The target was an OST-HTH/LOTUS domain-containing protein from Pseudomonadota, possibly just one of its domains.

Target sequence: MDEELLKLLVDAYNSVKRDERGFASLSAIGQLAGNRSSFDTRNYGFKRLSDLIEAIPNFQTERREDGRTFVKRVR

Starting antibody Fv, numbered sequentially along each chain: VH: EVQLVESGGGLVKPGGSLRLSCAASGFTFRKSDMHWVRQAPGKGLEWVSSIHYLNGNQYYADSVKGRFTISRDNSGNSLFLQMNSLRVEDTAVYYCARTRKIIIDGLKYFILDNWGQGTLVTVSS VL: QSVLTQTPSASGTPGQRVTISCSGSRSIIEWYDIYWFQQFPGAAPQLLIYRADKRPSGVPARFSGSKSDTSASLAISGLRSEDEAHYYCAAQYNVRLKLVFGGGTKVTVL

The two are predicted to dock like this:
């Protein structure tokens, strides 16, 4: 279990702007996680942050028409 | 229609080797995580090994590490399990199974949904 | 040893509700993908519940799942004789594909 990864992503999600449905920009989450640590998705075997986030059931992703990915934390 | 068909099981003596195959059809094999799960006669399900669809990383239960090797051939829609240094406690029906991504109402889920019918491996003197 | 603990058996009469529990650590129940599988004698397991509480197409509505801090539950309402089977919970850590199964629960219909 990668407890430090999960804490890092949750803390980043909680620290960025979210819309009224609870969705935050994936890029903002990634930027903040990278600023706070040596975070690199390749350490977990993923090329893209969206693929890593999608593997975690506590995050739901939504890809919008402009190609941007948004993330909501769910239980 | 999704099908997973295991083959290669049989009787082998302790210390021997077998290679299991799982032929996949009816879905995009290269986009699915693949698993081997075994079940000893009269016992429960036990995870053996998995291989990640995207990065190819291989994962093993402690009971088989160093003895078993999972691999896949995406062009041939096939999953494999090389089993070396077999022990009596490896006797089981071996299933292959898949986890796939689905999208429901714009949300993405990973679902371990399909299993083959299994191939019997018997390790006995 | 299993990191997911199921009681080994449960029983009910036709029409009753049977609940099967699957206990694990808070970390596992919170962060892993939780499944329930049904297995009839001589057959491969079949998916009943994914993501702790979701039914795939074709699974009857009398099967339902839920979870709490340290457990997941499968409920079978309106128990039928064809529900007599073994039931397994499973948890998968998708980041590194670690998969664990509970020990299974034999449901007997009286």
């Amino acid at each position: 279990m990668d407890e430090e990864l999960l804490k890092l992503l949750v803390d980043a999600y909680n620290s960025v702007k979210r819309d009224e449905r609870g969705f935050a920009s994936l890029s903002a989450i990634g930027q903040l996680a990278g600023n706070r640590s040596s975070f690199d998705t390749r350490n977990y075997g993923f090329k893209r942050l969206s693929d890593l986030i999608e593997a975690i059931p506590n995050f739901q992703t939504e890809r919008r028409e402009d190609g941007r990915t948004f993330v909501k934390r769910v239980r | 229609e999704v099908q997973l068909v295991e083959s290669g099981g049989g009787l082998v003596k302790p210390g021997g080797s077998l290679r299991l195959s799982c032929a996949a059809s009816g879905f995009t094999f290269r986009k699915s995580d693949m698993h081997w799960v075994r079940q000893a006669p009269g016992k429960g399900l036990e995870w053996v090994s998995s291989i990640h669809y995207l990065n190819g990383n291989q994962y093993y239960a402690d009971s088989v590490k160093g003895r078993f090797t999972i691999s896949r051939d995406n062009s041939g829609n096939s999953l494999f399990l090389q089993m070396n240094s077999l022990r009596v406690e490896d006797t089981a029906v071996y299933y292959c199974a898949r986890t796939r991504k689905i999208i429901i109402d714009g949300l993405k889920y990973f679902i371990l949904d399909n299993w083959g019918q299994g191939t019997l491996v018997t390790v006995s003197s | 040893q299993s990191v997911l603990t199921q009681t080994p058996s449960a029983s009910g009469t036709p029409g009753q509700r049977v609940t099967i529990s699957c206990s694990g650590s808070r970390s596992i129940i919170e962060w892993y993908d939780i499944y329930w599988f049904q297995q009839f004698p001589g057959a491969a397991p079949q998916l009943l519940i994914y993501r702790a509480d979701k039914r795939p197409s074709g699974v009857p509505a009398r099967f339902s799942g839920s979870k709490s801090d340290t457990s997941a539950s499968l409920a079978i309402s309106g128990l039928r004789s064809e529900d007599e089977a073994h039931y397994y919970c499973a948890a998968q850590y998708n980041v590194r594909l670690k998969l664990v199964f509970g020990g299974g629960t034999k449901v007997t219909v009286l």

The structures were computed, so take every binding effect as a prediction rather than a measurement.

## VL Lys54Ile

The VL Lys54Ile mutant looked like a better predicted binder than the starting design, and it became our parent. Neither side chain at this CDR-L2 position held a steady contact with the target. Over in CDR-H3, however, the backbones of VH Asp105 and Gly106 gained hydrogen bonds to target Gln60 and Thr61, while VH Lys108 lost its salt bridge to target Glu54. Any benefit was presumably indirect.

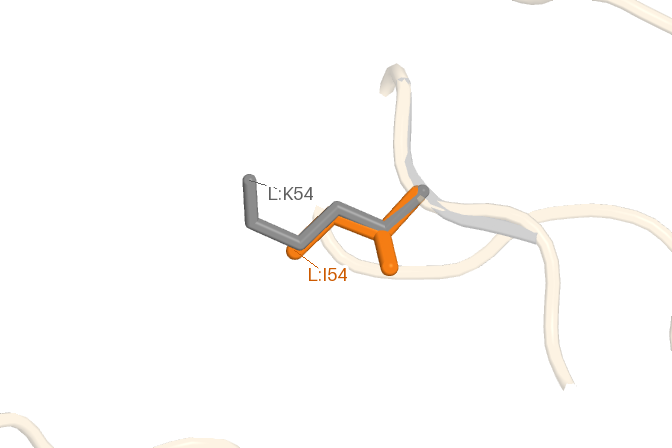
VL Lys54Ile, with the old binder overlaid on the new pose, the old side chain gray and the new one orange; target residues, blue in these close-ups, are too distant to appear here. Throughout, dashed lines are the polar contacts of just the one model drawn; the description keeps to bonds found in a majority of the models.

## VL Asp33Asn + Arg51Thr

Predicted affinity following VL Asp33Asn + Arg51Thr turned out lower, so we kept the parent. Arg51, in CDR-L2, had rested against target Pro57 and hydrogen-bonded to the backbone of target Arg75; the shorter threonine only grazed Arg75. In CDR-L1, position 33 lost its faint touch on Pro57, and the new CDR-H3 backbone bonds disappeared too. Lost reach at 51 was a plausible cause, though neither swap was tested alone.

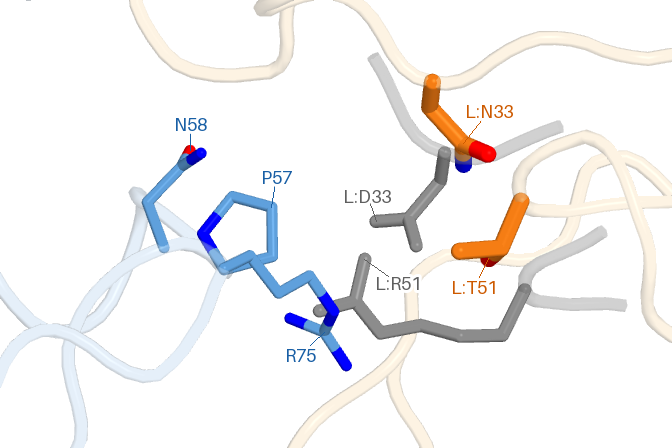
VL Asp33Asn + Arg51Thr beside target Pro57, Asn58 and Arg75.

## VH Lys108Tyr + VL Val95Met

With VH Lys108Tyr + VL Val95Met, modelled binding deteriorated sharply, and the mutant was dropped. It could not be placed reliably on the target, so consider what was taken away. Lys108 had hydrogen-bonded to the backbone of target Ile56 and Phe59, a job suited to a flexible chain tipped with an amine. Val95, in CDR-L3, had nestled against target Tyr44, Leu52 and Ile56, where a longer methionine might not fit. Either swap could have done the damage.

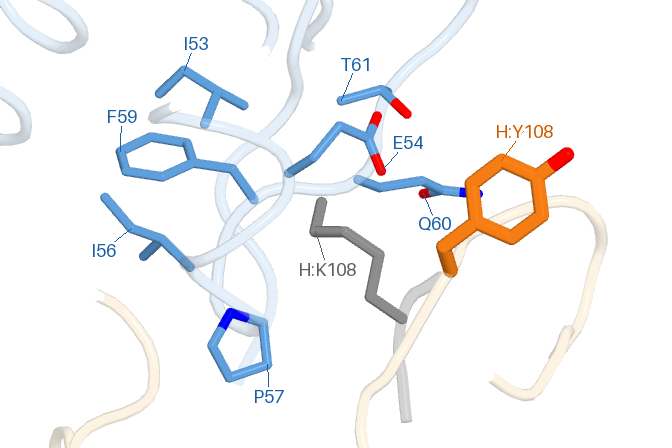
VH Lys108Tyr overlaid on the earlier pose, near target Ile53, Glu54, Ile56 and Phe59.

## VL Ile29Phe + Ile54Leu

The VL Ile29Phe + Ile54Leu mutant looked like neither a better nor a worse predicted binder than the parent, which stayed. Both swaps, in CDR-L1 and CDR-L2, exchanged one hydrophobic side chain for another, and neither position engaged the target before or after.

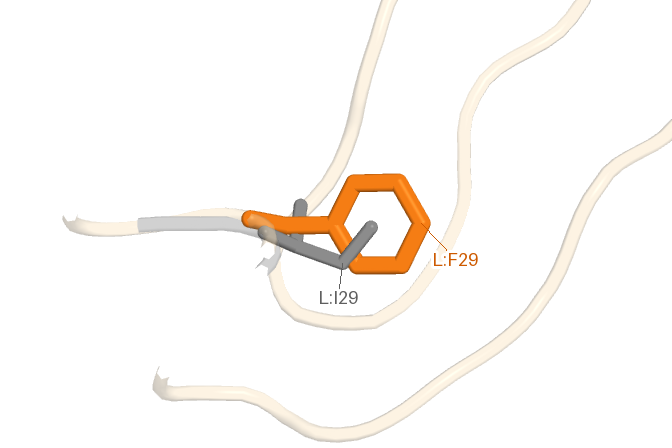
VL Ile29Phe, with no target residue near enough to draw.

## VH Gly106Arg

Computed affinity after VH Gly106Arg came out lower, and we set it aside. The arginine made a salt bridge with target Glu62, but the glycine's backbone-to-backbone hydrogen bond with target Thr61 vanished, as did the neighboring VH Asp105 bond to target Gln60. Glycine probably let CDR-H3 lie close along this target strand in a way arginine could not.

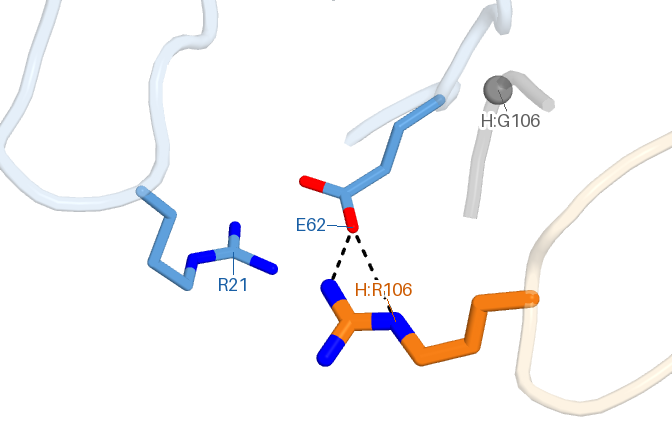
VH Gly106Arg near target Arg21 and Glu62, with the old binder overlaid on the new pose.

## VH Leu107Ile

With VH Leu107Ile, predicted binding improved, giving us a new parent. Leucine had leaned on target Gln60 and Val74, and isoleucine kept only Gln60. On either side, though, VH Gly106 added a hydrogen bond to target Thr61 and VH Lys108 added one to the backbone of target Ile53. Isoleucine branches close to the backbone and favors an extended chain, which may have positioned its neighbors better.

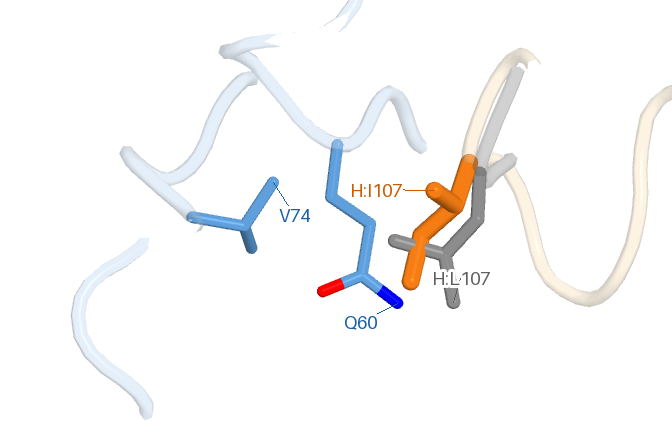
VH Leu107Ile beside target Gln60 and Val74.

## VH Ile107Thr + VL Ser27Val

The VH Ile107Thr + VL Ser27Val mutant looked like a far worse predicted binder than the parent and went no further. Threonine scarcely reached target Gln60, and VH Gly106 lost its bonds to target Thr61. In CDR-L1, valine kept serine's contact with target Glu3 and added Met1. Threonine is branched like isoleucine but polar, so position 107 may have needed hydrophobic character too, although the valine could share the blame.

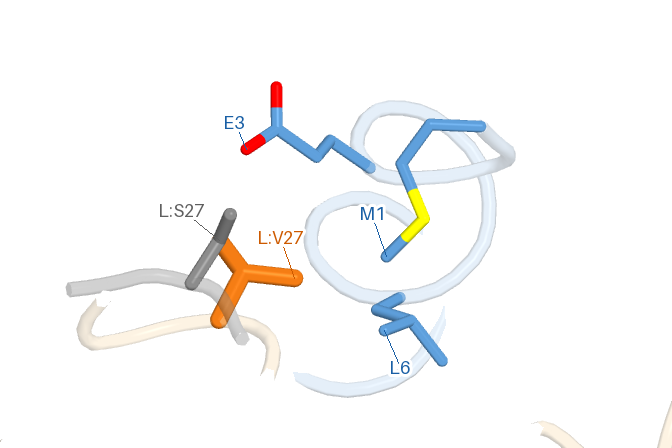
VL Ser27Val beside target Met1, Glu3 and Leu6.

## VH Ile103Val + VL Asn94His

Predicted affinity following VH Ile103Val + VL Asn94His turned out higher, and both swaps entered the parent. Position 103, in CDR-H3, only brushed target Glu54 either way. In CDR-L3, asparagine had skimmed target Ala55 and Pro57, whereas histidine settled against Pro57. Aromatic rings pack well on proline, which offered a possible explanation, but the pairing left the credit uncertain.

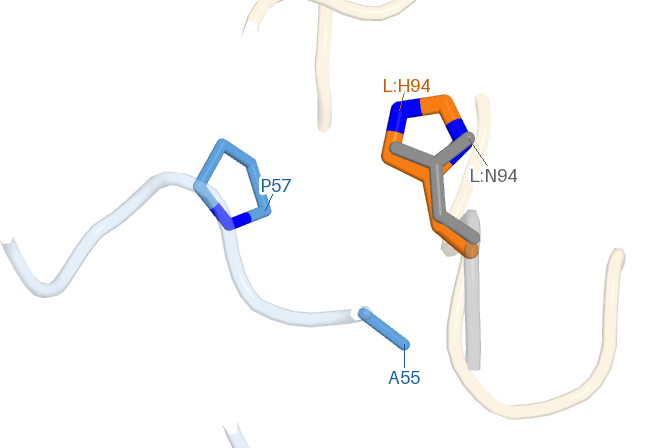
VL Asn94His beside target Ala55 and Pro57.

## VH Gln58Lys

With VH Gln58Lys, modelled binding held about steady, and the parent stood. This CDR-H2 position had no lasting target contact as glutamine, and the added positive charge found no partner either.

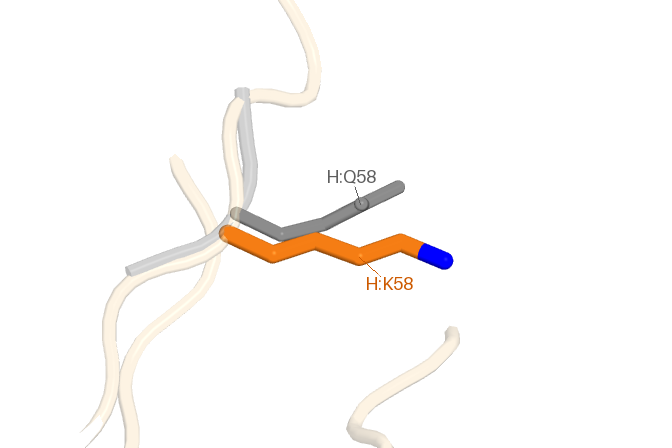
VH Gln58Lys, with no target residue close enough to show.

## VH Asp105Ser + Gly106Arg

The VH Asp105Ser + Gly106Arg mutant looked like a much weaker predicted binder than the parent, so it was discarded. Position 105 lost its backbone bond to target Gln60. Arginine at 106 again gave up the bonds to target Thr61, this time merely grazing Gln60, and VH Ile107 came away from Gln60 too. Having seen Gly106Arg do harm alone, we could suspect it here without clearing the serine.

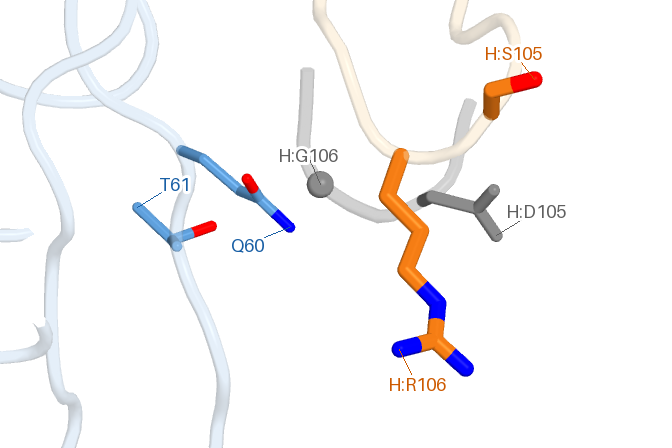
VH Asp105Ser + Gly106Arg near target Gln60 and Thr61.

## VH Asp105Arg

Computed affinity after VH Asp105Arg was essentially unchanged, and we retained aspartate. The charge was reversed, yet the hydrogen bond to target Gln60 survived. That bond came from the binder's backbone, which probably explains why the side chain mattered so little.

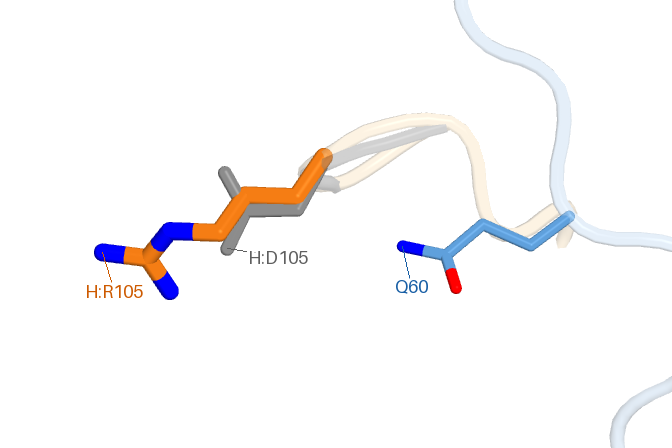
VH Asp105Arg beside target Gln60.

## VH Leu54Arg + VL Tyr93Ser

With VH Leu54Arg + VL Tyr93Ser, predicted binding stayed roughly level, and neither swap was kept. In CDR-H2, position 54 traded packing on target Phe46 for packing on Asp51. In CDR-L3, tyrosine had touched target Asp2 and Leu6 and hydrogen-bonded to the Asp2 backbone; serine lost Leu6 but still touched and bonded to Asp2. These exchanges may have been minor, or may have cancelled out.

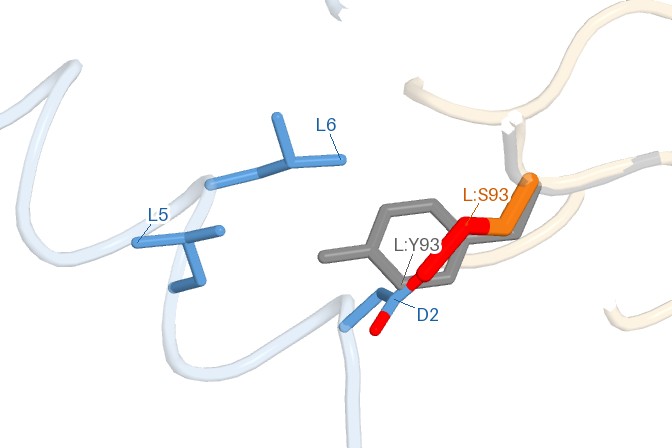
VL Tyr93Ser near target Asp2, Leu5 and Leu6.

## VH Ile107Val + VL Ser27Thr

The VH Ile107Val + VL Ser27Thr mutant looked about equal to the parent in predicted binding and did not replace it. Valine preserved the packing on target Gln60, while threonine at VL 27 added a hydrogen bond to target Glu3. Valine is close in shape to the threonine tried earlier at VH 107, so this fitted a preference there for a branched, nonpolar side chain.

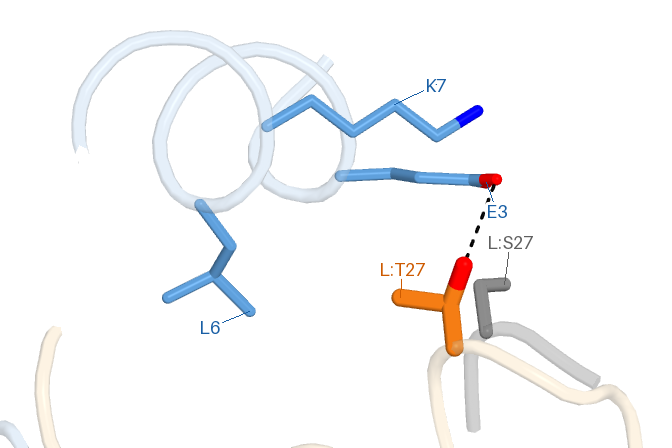
VL Ser27Thr near target Glu3, Leu6 and Lys7.

## VH Asp105Gly

Modelled affinity following VH Asp105Gly turned out about the same, leaving the parent in place. Even without a side chain, the backbone bond to target Gln60 held. That made Gly106Arg look still more like the main problem in the earlier pairing with Asp105Ser.

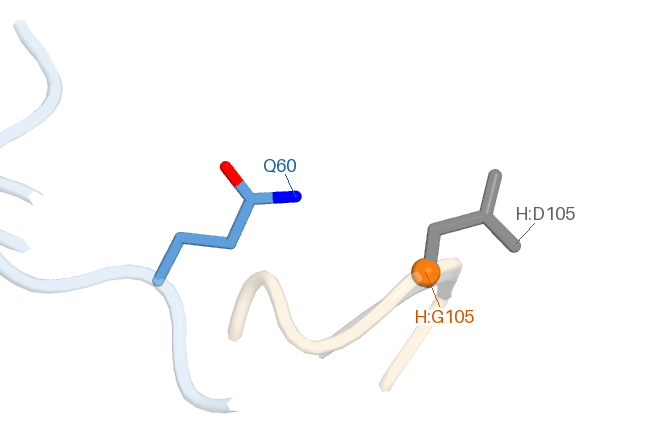
VH Asp105Gly beside target Gln60.

## VH Asp113Gly + VL Ile34Leu

With VH Asp113Gly + VL Ile34Leu, predicted binding improved, and we carried both forward. Neither position, in CDR-H3 and CDR-L1 respectively, steadily touched the target before or after, and VL Trp31 actually lost its packing on target Asn58. The contacts did not explain this gain.

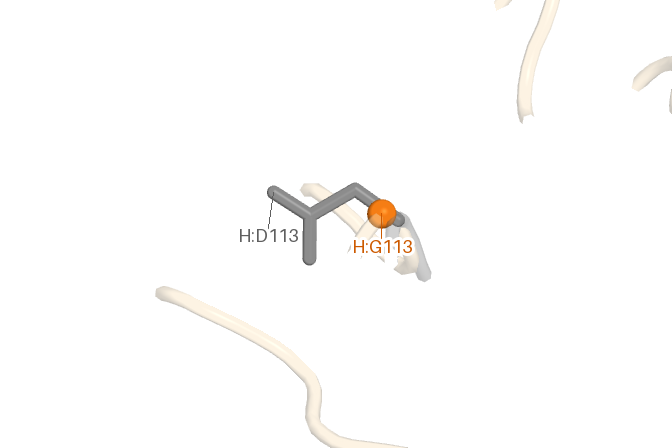
VH Asp113Gly, with no target residue within drawing distance.

## VH Lys108Phe

The VH Lys108Phe mutant looked like a worse predicted binder than the parent, and lysine stayed. Phenylalanine still lay against target Glu54, but it could not replace lysine's hydrogen bonds to the backbone of target Ile53, Ile56 and Phe59. This lone swap suggested that the site wanted a charged amine to meet its backbone carbonyls, and that packing was not enough.

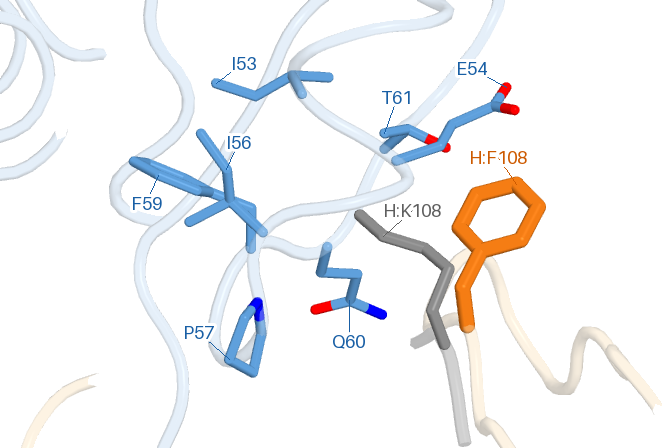
VH Lys108Phe among target Ile53, Glu54, Ile56 and Phe59.

## VH Asn55His + Lys108Leu

Predicted affinity after VH Asn55His + Lys108Leu came out far lower, and the parent remained. No trustworthy binding arrangement emerged. Asn55, in CDR-H2, had rested on target Gly45 and hydrogen-bonded to its backbone, while leucine at 108 again removed the amine. Every mutant lacking that lysine had fared worse, though the bulkier histidine may also have contributed here.

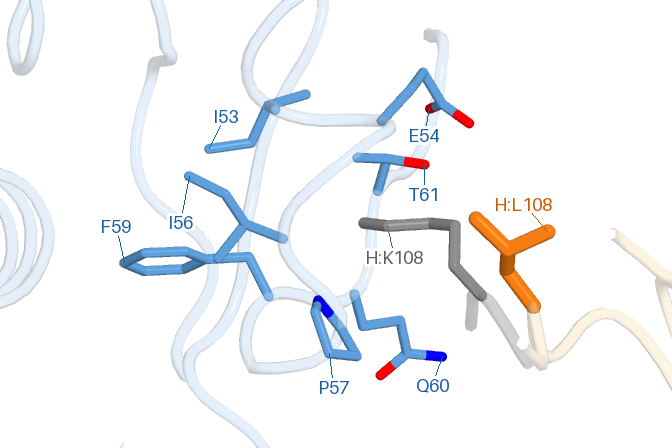
VH Lys108Leu overlaid on the earlier pose, near target Ile53, Glu54, Ile56 and Phe59.

## What the target wanted

The best design carried VH Ile103Val + Leu107Ile + Asp113Gly and VL Ile34Leu + Lys54Ile + Asn94His. It was predicted to bind far better than the starting Fv, with a confidently modelled interface.

Final sequence: VH: EVQLVESGGGLVKPGGSLRLSCAASGFTFRKSDMHWVRQAPGKGLEWVSSIHYLNGNQYYADSVKGRFTISRDNSGNSLFLQMNSLRVEDTAVYYCARTRKIVIDGIKYFILGNWGQGTLVTVSS VL: QSVLTQTPSASGTPGQRVTISCSGSRSIIEWYDLYWFQQFPGAAPQLLIYRADIRPSGVPARFSGSKSDTSASLAISGLRSEDEAHYYCAAQYHVRLKLVFGGGTKVTVL

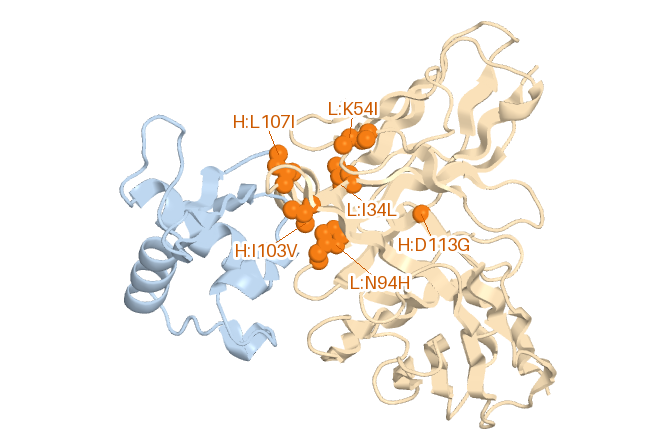
The final complex, with the target pale blue, the binder pale orange and side chains changed from the start as orange spheres.

Above all, the predictions favored a CDR-H3 that could hydrogen-bond to the target's backbone: glycine at VH 106 against target Thr61, and lysine at VH 108 against target Ile53, Ile56 and Phe59. Between them, they favored isoleucine or valine on target Gln60. VH 105 worked through its backbone and accepted very different side chains.

Other preferences rested on paired swaps and were less certain: a long arginine at VL 51 reaching target Pro57 and Arg75, histidine at VL 94 on Pro57, a compact valine at VL 95 against target Tyr44, Leu52 and Ile56, and asparagine at VH 55 on target Gly45. Never varied were VL Trp31, on target Leu6 and Val10, and the salt bridges from VH Lys101, VL Glu30 and VL Arg96 to target Glu54, Arg73 and Asp2, respectively.

The predictions argued against aromatic or aliphatic replacements at VH 108, arginine at VH 106 and, more tentatively, a polar residue at VH 107. They did not favor gaining a salt bridge at the cost of the backbone hydrogen bonds.